# Design review: a nanobody against bacterial thioredoxin

A phenylalanine on a strand of the target, bacterial thioredoxin, marked the site, with helical surfaces and the C-terminal tail making up most of the rest.

Target sequence: MATTNLTKENFGSTIEGTDVVLVDFWASWCGPCRRFGPIFEEASGRHDGVVFGKVDTEAEQDLAFALDIQSIPTIMAFRAGVLVFRHSGLLNGAQVDDLVKQVKELDPEKLKEKVREGSAD

Starting nanobody: EVQLVESGGGLVQAGGSLRLSCAASAFTVGFIAMYWYRQAPGKQRVVVASIGSSGSTDYSNSVKGRFTISRDNAKNTVYLQMNSLKPEDTAVYYCARLSVYGLRLSFHWGQGTQVTVSS

Modelled complex:
């Protein structure tokens, strides 16, 4: 059971170096973030091989701005270095588990092909 | 609003070089994957180079060894250095980033810059 703090210094290498990464963008003043934090932390213990990263948007204002974070919590998921999910708002534990399952089911070769061709969904 | 503005295209003779620039606004290029695509007349748009969140680079086989993608985070700009240009490199070149809402992928594209390589 472990989440990883992400900063502008390690964000890129984490995303590029891991097959599946989920990221929780949060701040201590954010009530819904305080409710989501434990849900995200518990989910991290259920999904081996997945990095559950947390970005403190107060400490990482430049990173949050760069990723166009306009509300929190925001949850992102990356598959093979590609951003494949973005959602502003809470998720419950079952929704987080389902997200991990759906992200793992994305075929990295099909994602590469979509990127190669510039194809949208 | 995310915007990408390409520049640096032009007419060049085969064997020549050009450097394309992509100025970004409303996001920082150093934290996400950035791509250069090209679209030759009558052809589909295809990626020629990418630079990932970590700074790792990748190239299509047709340009590997001749093109170099790089970025300057201080200027919020991505570059494509194109050397040893060939007539088949003639295309509109686009800078792009991935955009996602829910599980739906899309792309933010620049307006493109024309590169014409004469034989």
């Amino acid at each position: 059971m472990a989440t990883t703090n992400l900063t502008k210094e390690n964000f890129g290498s984490t995303i590029e170096g891991t097959d599946v990464v989920l990221v929780d963008f949060w701040a201590s003043w954010c009530g819904p973030c305080r409710r989501f934090g434990p849900i995200f932390e518990e989910a991290s213990g259920r999904h081996d091989g997945v990095v559950f990263g947390k970005v403190d948007t107060e400490a990482e204002q430049d990173l949050a701005f760069a990723l166009d974070i306009q509300s929190i919590p925001t949850i992102m998921a990356f598959r093979a270095g590609v951003l494949v999910f973005r959602h502003s708002g809470l998720l419950n534990g079952a929704q987080v588990d389902d997200l991990v399952k759906q992200v793992k089911e994305l075929d990295p070769e099909k994602l590469k092909e979509k990127v190669r061709e510039g194809s949208a969904d | 609003e995310v915007q990408l503005v390409e520049s640096g295209g032009g007419l060049v003779q085969a064997g020549g070089s050009l450097r394309l620039s992509c100025a970004a606004s409303a996001f920082t290029v150093g934290f996400i994957a950035m791509y250069w695509y090209r679209q030759a007349p009558g052809k589909q748009r295809v990626v020629v180079a990418s630079i990932g969140s970590s700074g790792s680079t990748d190239y299509s086989n047709s340009v590997k060894g001749r093109f170099t993608i790089s970025r300057d985070n201080a200027k919020n700009t991505v570059y494509l250095q194109m050397n040893s240009l060939k007539p088949e490199d003639t295309a509109v070149y686009y800078c792009a980033r991935l955009s996602v809402y829910g599980l739906r992928l899309s792309f933010h594209w620049g307006q493109g810059t024309q590169v014409t390589v004469s034989s």

All structures, and all gains or losses in binding, were computational estimates rather than measurements. Numbering is sequential along each chain and follows no antibody scheme. Every substitution was made in the binder, and each variant was compared with the working design, the best up to that point.

## 1. I32→Y

I32 in CDR1 only grazed target L67. I32→Y: a worse predicted binder. The variant had no reliable pose, but the ring may have been too bulky beside that leucine.

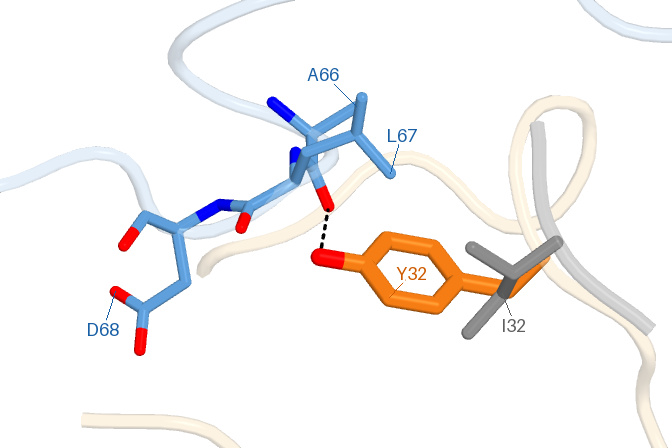
I32→Y, with the old side chain gray, the new one orange and target A66, L67 and D68 blue. Only one of the repeated predictions is pictured each time, with dashes for its possible hydrogen bonds; the discussion ignores those that don't recur across predictions.

## 2. S54→K/S106→G

S54 in CDR2 rested against target G12 and E16, while S106 in CDR3 brushed target A120. For this variant, the modelled strength of binding shrank. Its placement was too uncertain to show whether lysine paired with the glutamate, and glycine may have loosened CDR3.

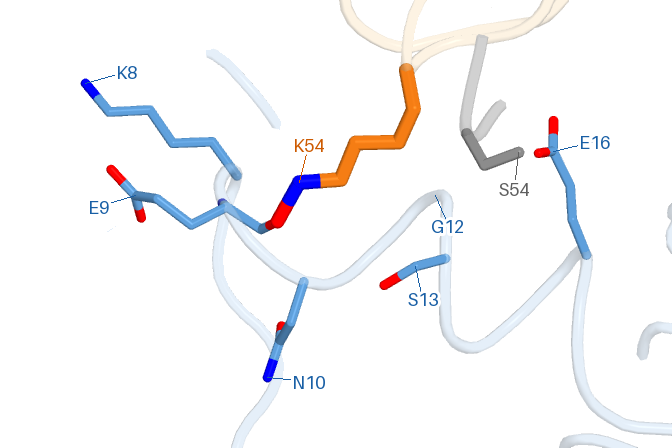
S54→K near target G12, S13 and E16.

## 3. Y101→D/F107→S

In CDR3, Y101 scarcely reached target R86, and F107 lay against G118 and S119 of the target's tail. Predicted binding, given both substitutions, dropped. No dependable complex emerged, but losing the ring on the tail could have outweighed any attraction between aspartate and arginine.

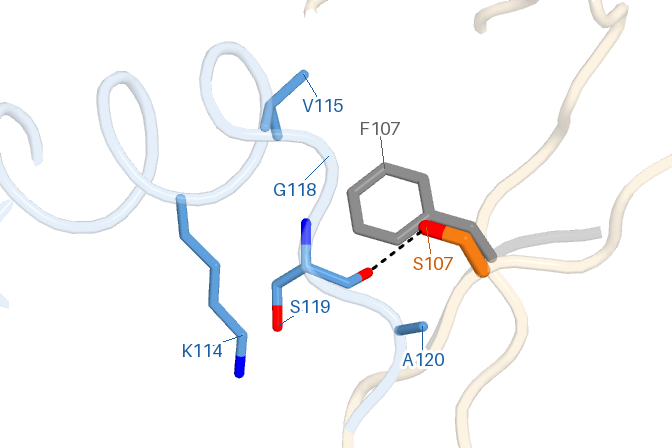
F107→S beside target G118 and S119.

## 4. F31→A/S106→G

F31 in CDR1 contacted target K8, L63 and A66, and S106 just reached target A120. The pair was evaluated for its effect on binding, and the computed call was unfavorable. The pose was doubtful; lost aromatic packing or a more flexible CDR3 could have been responsible.

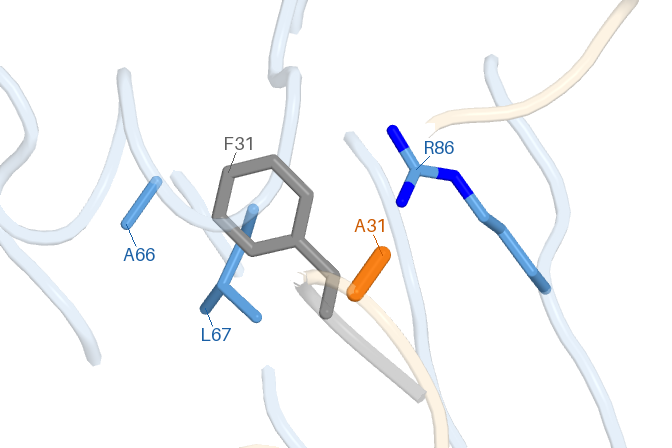
F31→A, with the old binder laid onto the new pose, near target A66, L67 and R86.

## 5. L103→Q

L103 in CDR3 sat against target F85 and Q102. L103→Q gave a worse binder in the prediction. The new contacts could not be trusted, but a polar amide was probably a poorer partner for the target's phenyl ring.

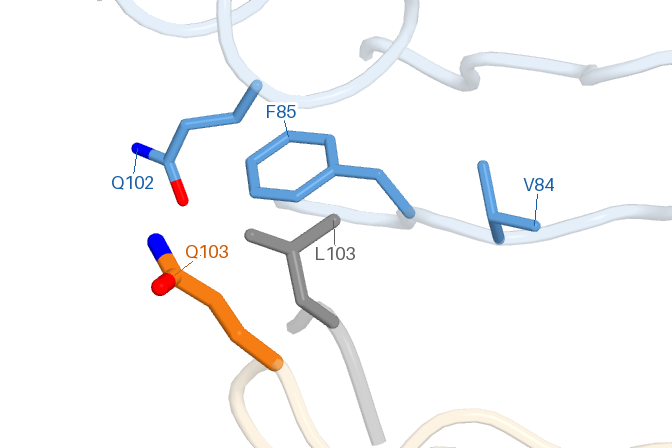
L103→Q beside target V84, F85 and Q102.

## 6. F107→K

F107 covered target G118 and S119. For the lysine variant, the expected strength of binding shrank. The geometry was unresolved, though a flexible, charged chain seemed ill suited to replace a flat ring over glycine's exposed backbone.

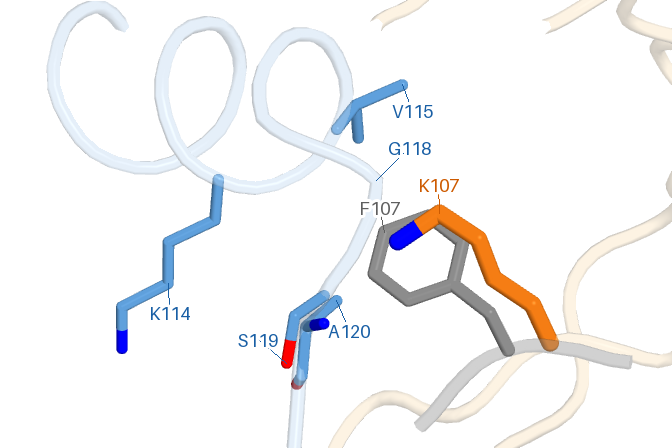
F107→K with target K114, G118 and S119.

## 7. S106→M/F107→H

S106 skimmed target A120, next to F107 on target G118 and S119. With both replaced, modelled binding fell, and no clear arrangement remained. Histidine kept a ring, but perhaps one too small and polar, and methionine's share could not be separated.

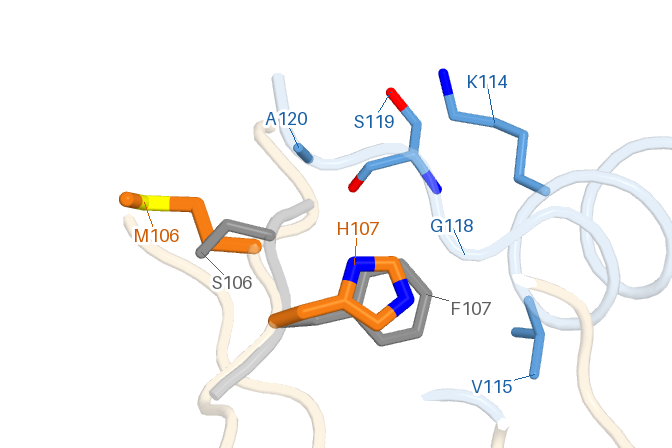
S106→M/F107→H along target G118, S119 and A120.

## 8. S56→Y

S56 in CDR2 hydrogen-bonded to target E16. Tyrosine was assessed there, and the predicted effect on binding was unfavorable. The model offered no firm pose, but the longer side chain may have carried its hydroxyl past the carboxylate.

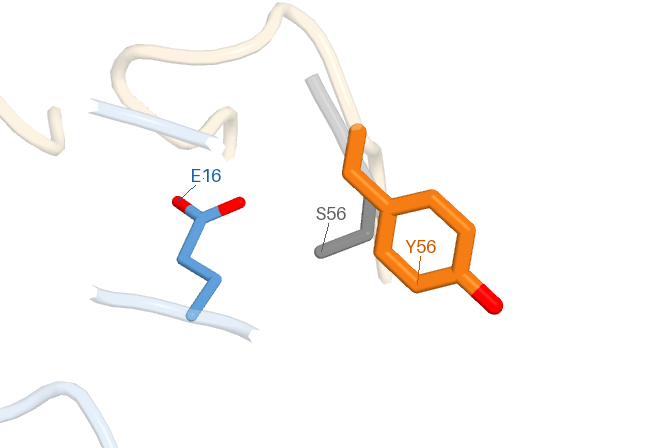
S56→Y beside target E16.

## 9. V100→Y

V100 in CDR3 nestled against the target strand at L83, V84 and F85. V100→Y: a worse binder, as computed. The variant could not be placed reliably; a space that suited compact valine was plausibly too tight for tyrosine.

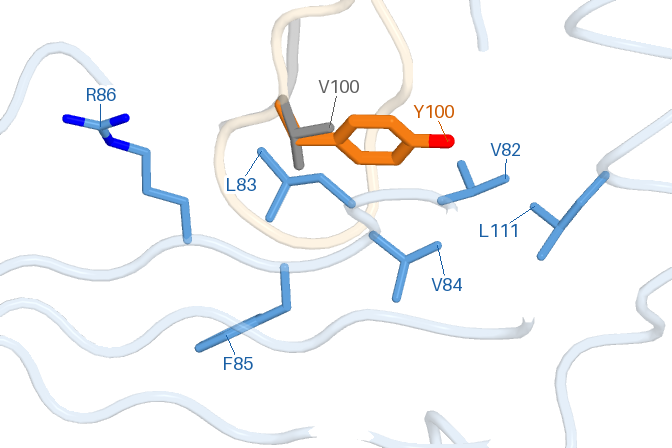
V100→Y against target L83, V84, F85 and R86.

## 10. S54→D/L98→V

S54 met target G12 and E16, and L98 in CDR3 lightly touched target V82 and L83. For this pair, predicted binding strength declined, leaving the interface undefined. Aspartate may have repelled the glutamate, or the shorter valine may have fallen short of the strand.

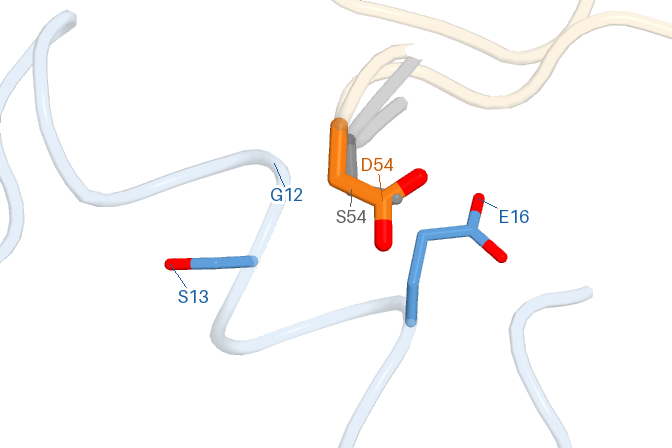
S54→D near target G12, S13 and E16.

## 11. F107→L

The working design was still the starting nanobody, with F107 on target G118 and S119. Given leucine there, computed binding dropped. No trustworthy contacts explained the loss, but it suggested that hydrophobicity alone was not enough at the tail.

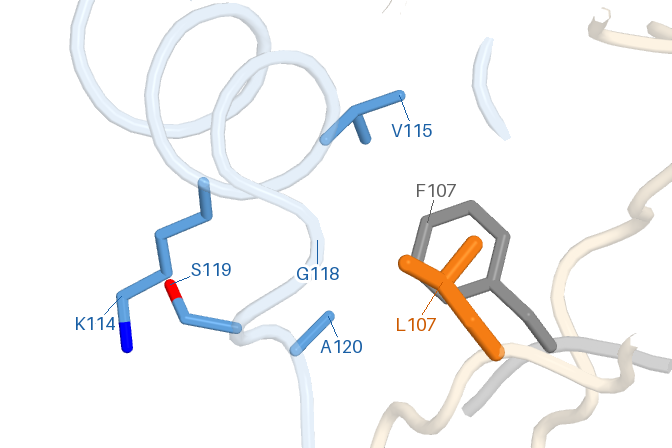
F107→L beside target G118 and S119.

## 12. L103→Y

L103 leaned on target F85 and Q102 with a purely nonpolar side chain. The substitution was evaluated for binding, and the predicted call was strongly favorable. Y103 kept both contacts, reached target L99 and hydrogen-bonded to target Q102. Elsewhere, binder V100 gained contact with target R86, while binder Y37 lost its packing against target V115.

Tyrosine probably suited this mixed patch by offering a ring to the hydrophobic residues and a hydroxyl to the amide. This variant became the working design.

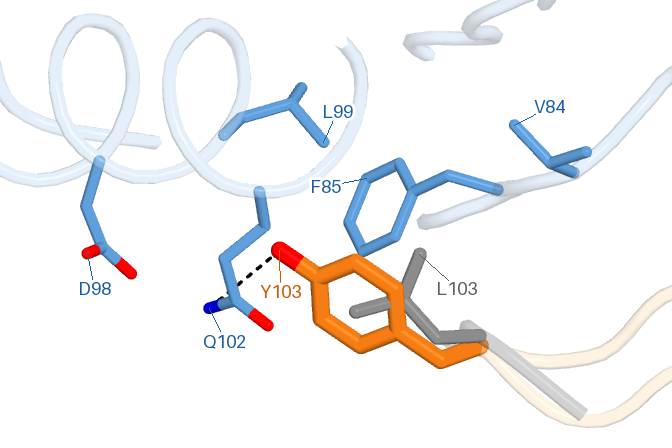
L103→Y among target F85, L99 and Q102.

## 13. F27→W/S53→G

F27 in CDR1 grazed target F65 and A66, and the backbone of S53 in CDR2 hydrogen-bonded to target E16. F27→W/S53→G: a far worse predicted binder. With no credible pose, crowding by tryptophan and loosening of CDR2 by glycine both remained possible causes.

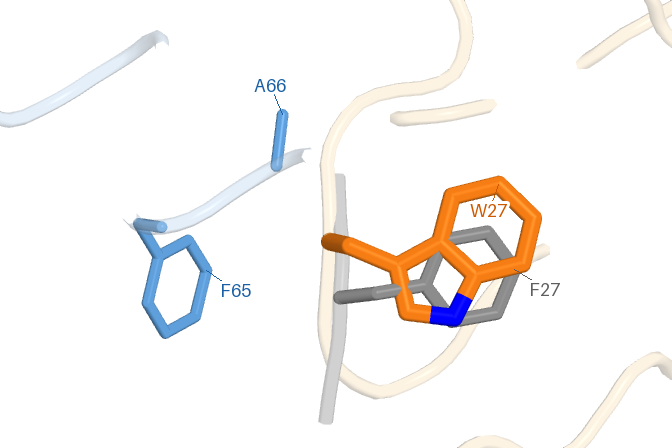
F27→W near target F65 and A66.

## 14. Y101→S

Y101 made only marginal contact with target R86. For the serine variant, the modelled strength of binding grew. S101 touched that arginine just as lightly, so the contacts did not explain the gain. CDR3 may have settled more easily without a large, little-used ring. The substitution was carried forward alongside Y103.

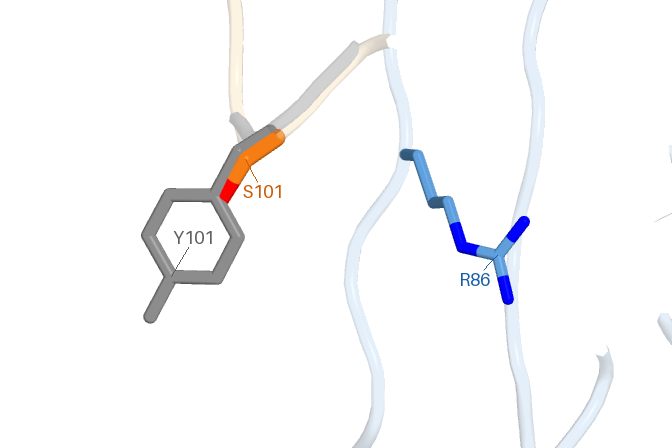
Y101→S beside target R86.

## 15. G102→D/F107→Q

Binder G102 in CDR3 was hydrogen-bonded to target R86, backbone to backbone, and F107 lay on target G118 and S119. Expected binding, given these substitutions, dropped sharply, and the complex was poorly defined. Aspartate may have strained a turn that needed glycine, while glutamine removed the ring from the tail.

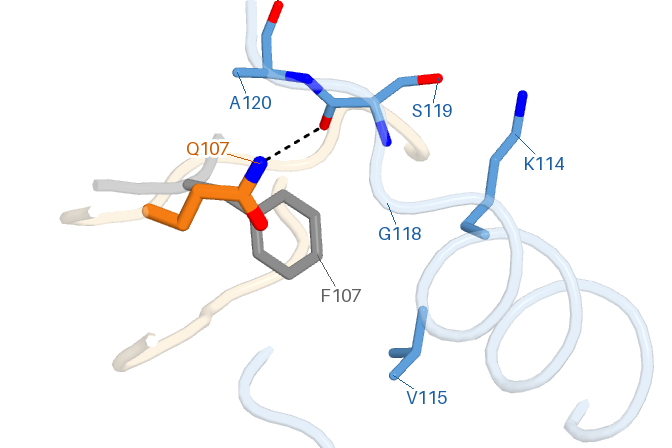
F107→Q near target G118 and S119.

## 16. F31→Y/S53→A

F31 by now contacted target K8, D62, L63 and A66, and S53 bonded to target E16 through its backbone. The pair was assessed, and the computed effect on binding was favorable. Y31 kept the same neighbors and A53 the same hydrogen bond, so no new contact accounted for the gain.

A hydroxyl may have suited the charged rim formed by target K8 and D62, or alanine may have steadied CDR2. Neither substitution was tested alone, and both joined the working design.

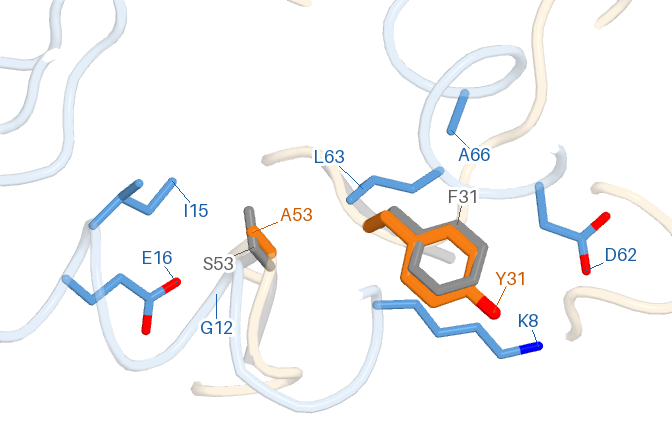
F31→Y/S53→A with target K8, E16, D62, L63 and A66.

## 17. F107→L

F107 still rested on target G118 and S119 in the updated working design. Here F107→L made a far worse binder in the model. L107 kept target G118 but lost S119, and binder L105 lost a backbone hydrogen bond to target D121. Binder T28 and L98 also lost their packing against target F65 and L83, respectively, although binder S54 gained packing against target E16. The ring had probably helped hold the tail in position against CDR3.

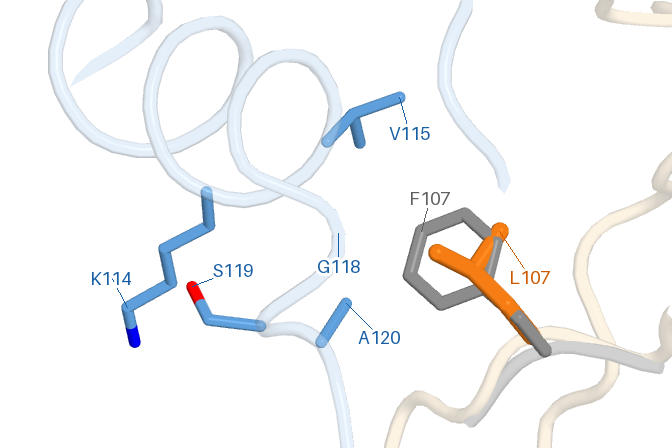
F107→L alongside target G118, S119 and A120.

## 18. Y35→L/G102→V

Y35 in CDR1 pressed against target V115, and binder G102 paired with the backbone of target R86. For this variant, predicted binding strength shrank greatly. No convincing structure showed why; leucine may have covered the target's valine less well, or a branched residue may have distorted CDR3.

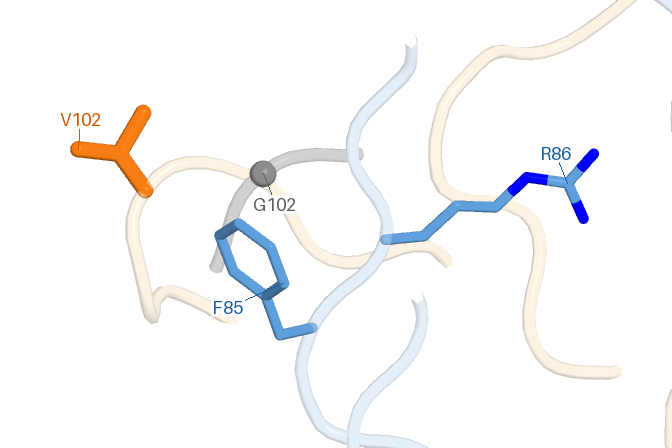
G102→V beside target F85 and R86.

## The resulting design

The best design was variant 16, carrying F31→Y/S53→A/Y101→S/L103→Y. It was predicted to bind far better than the start, with a confidently modelled interface.

Final sequence: EVQLVESGGGLVQAGGSLRLSCAASAFTVGYIAMYWYRQAPGKQRVVVASIGASGSTDYSNSVKGRFTISRDNAKNTVYLQMNSLKPEDTAVYYCARLSVSGYRLSFHWGQGTQVTVSS

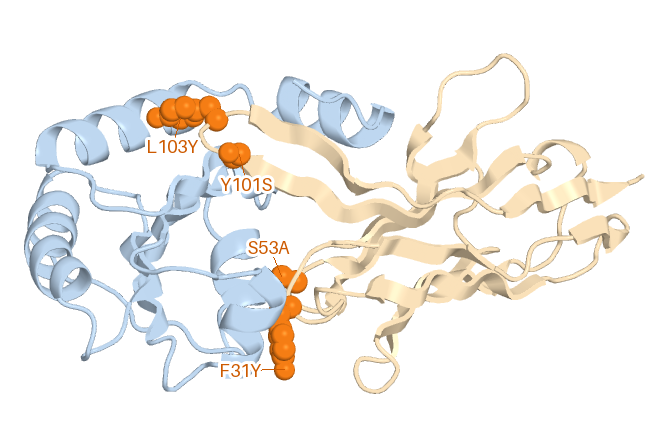
The whole final complex, with the target pale blue, the binder pale orange and side chains that differ from the start as orange spheres.

## What this target wanted from a binder

The predictions favored a CDR3 fitted to the target's L83–R86 strand, with compact, hydrophobic V100, backbone-bonding G102, and Y103 to cover target F85 and hydrogen-bond to target Q102. Small serine was preferred to tyrosine at binder position 101. The target's tail favored a phenyl ring at binder position 107, supported by the backbone of binder L105. Binder Y35 and framework residues Y37, V47 and W109 also contacted target V115, R116 or G118, though none was varied alone.

On the other helical surfaces, the predictions favored an aromatic residue at binder position 31 and small CDR2 residues around target E16, with serines at 54 and 56 for hydrogen bonding.

They argued against tyrosine at binder positions 32, 56 and 100, glutamine at 103, and leucine or lysine at 107. Charge at binder position 54 and replacement of binder G102 or S106 also looked worth avoiding, although that evidence came only from paired substitutions.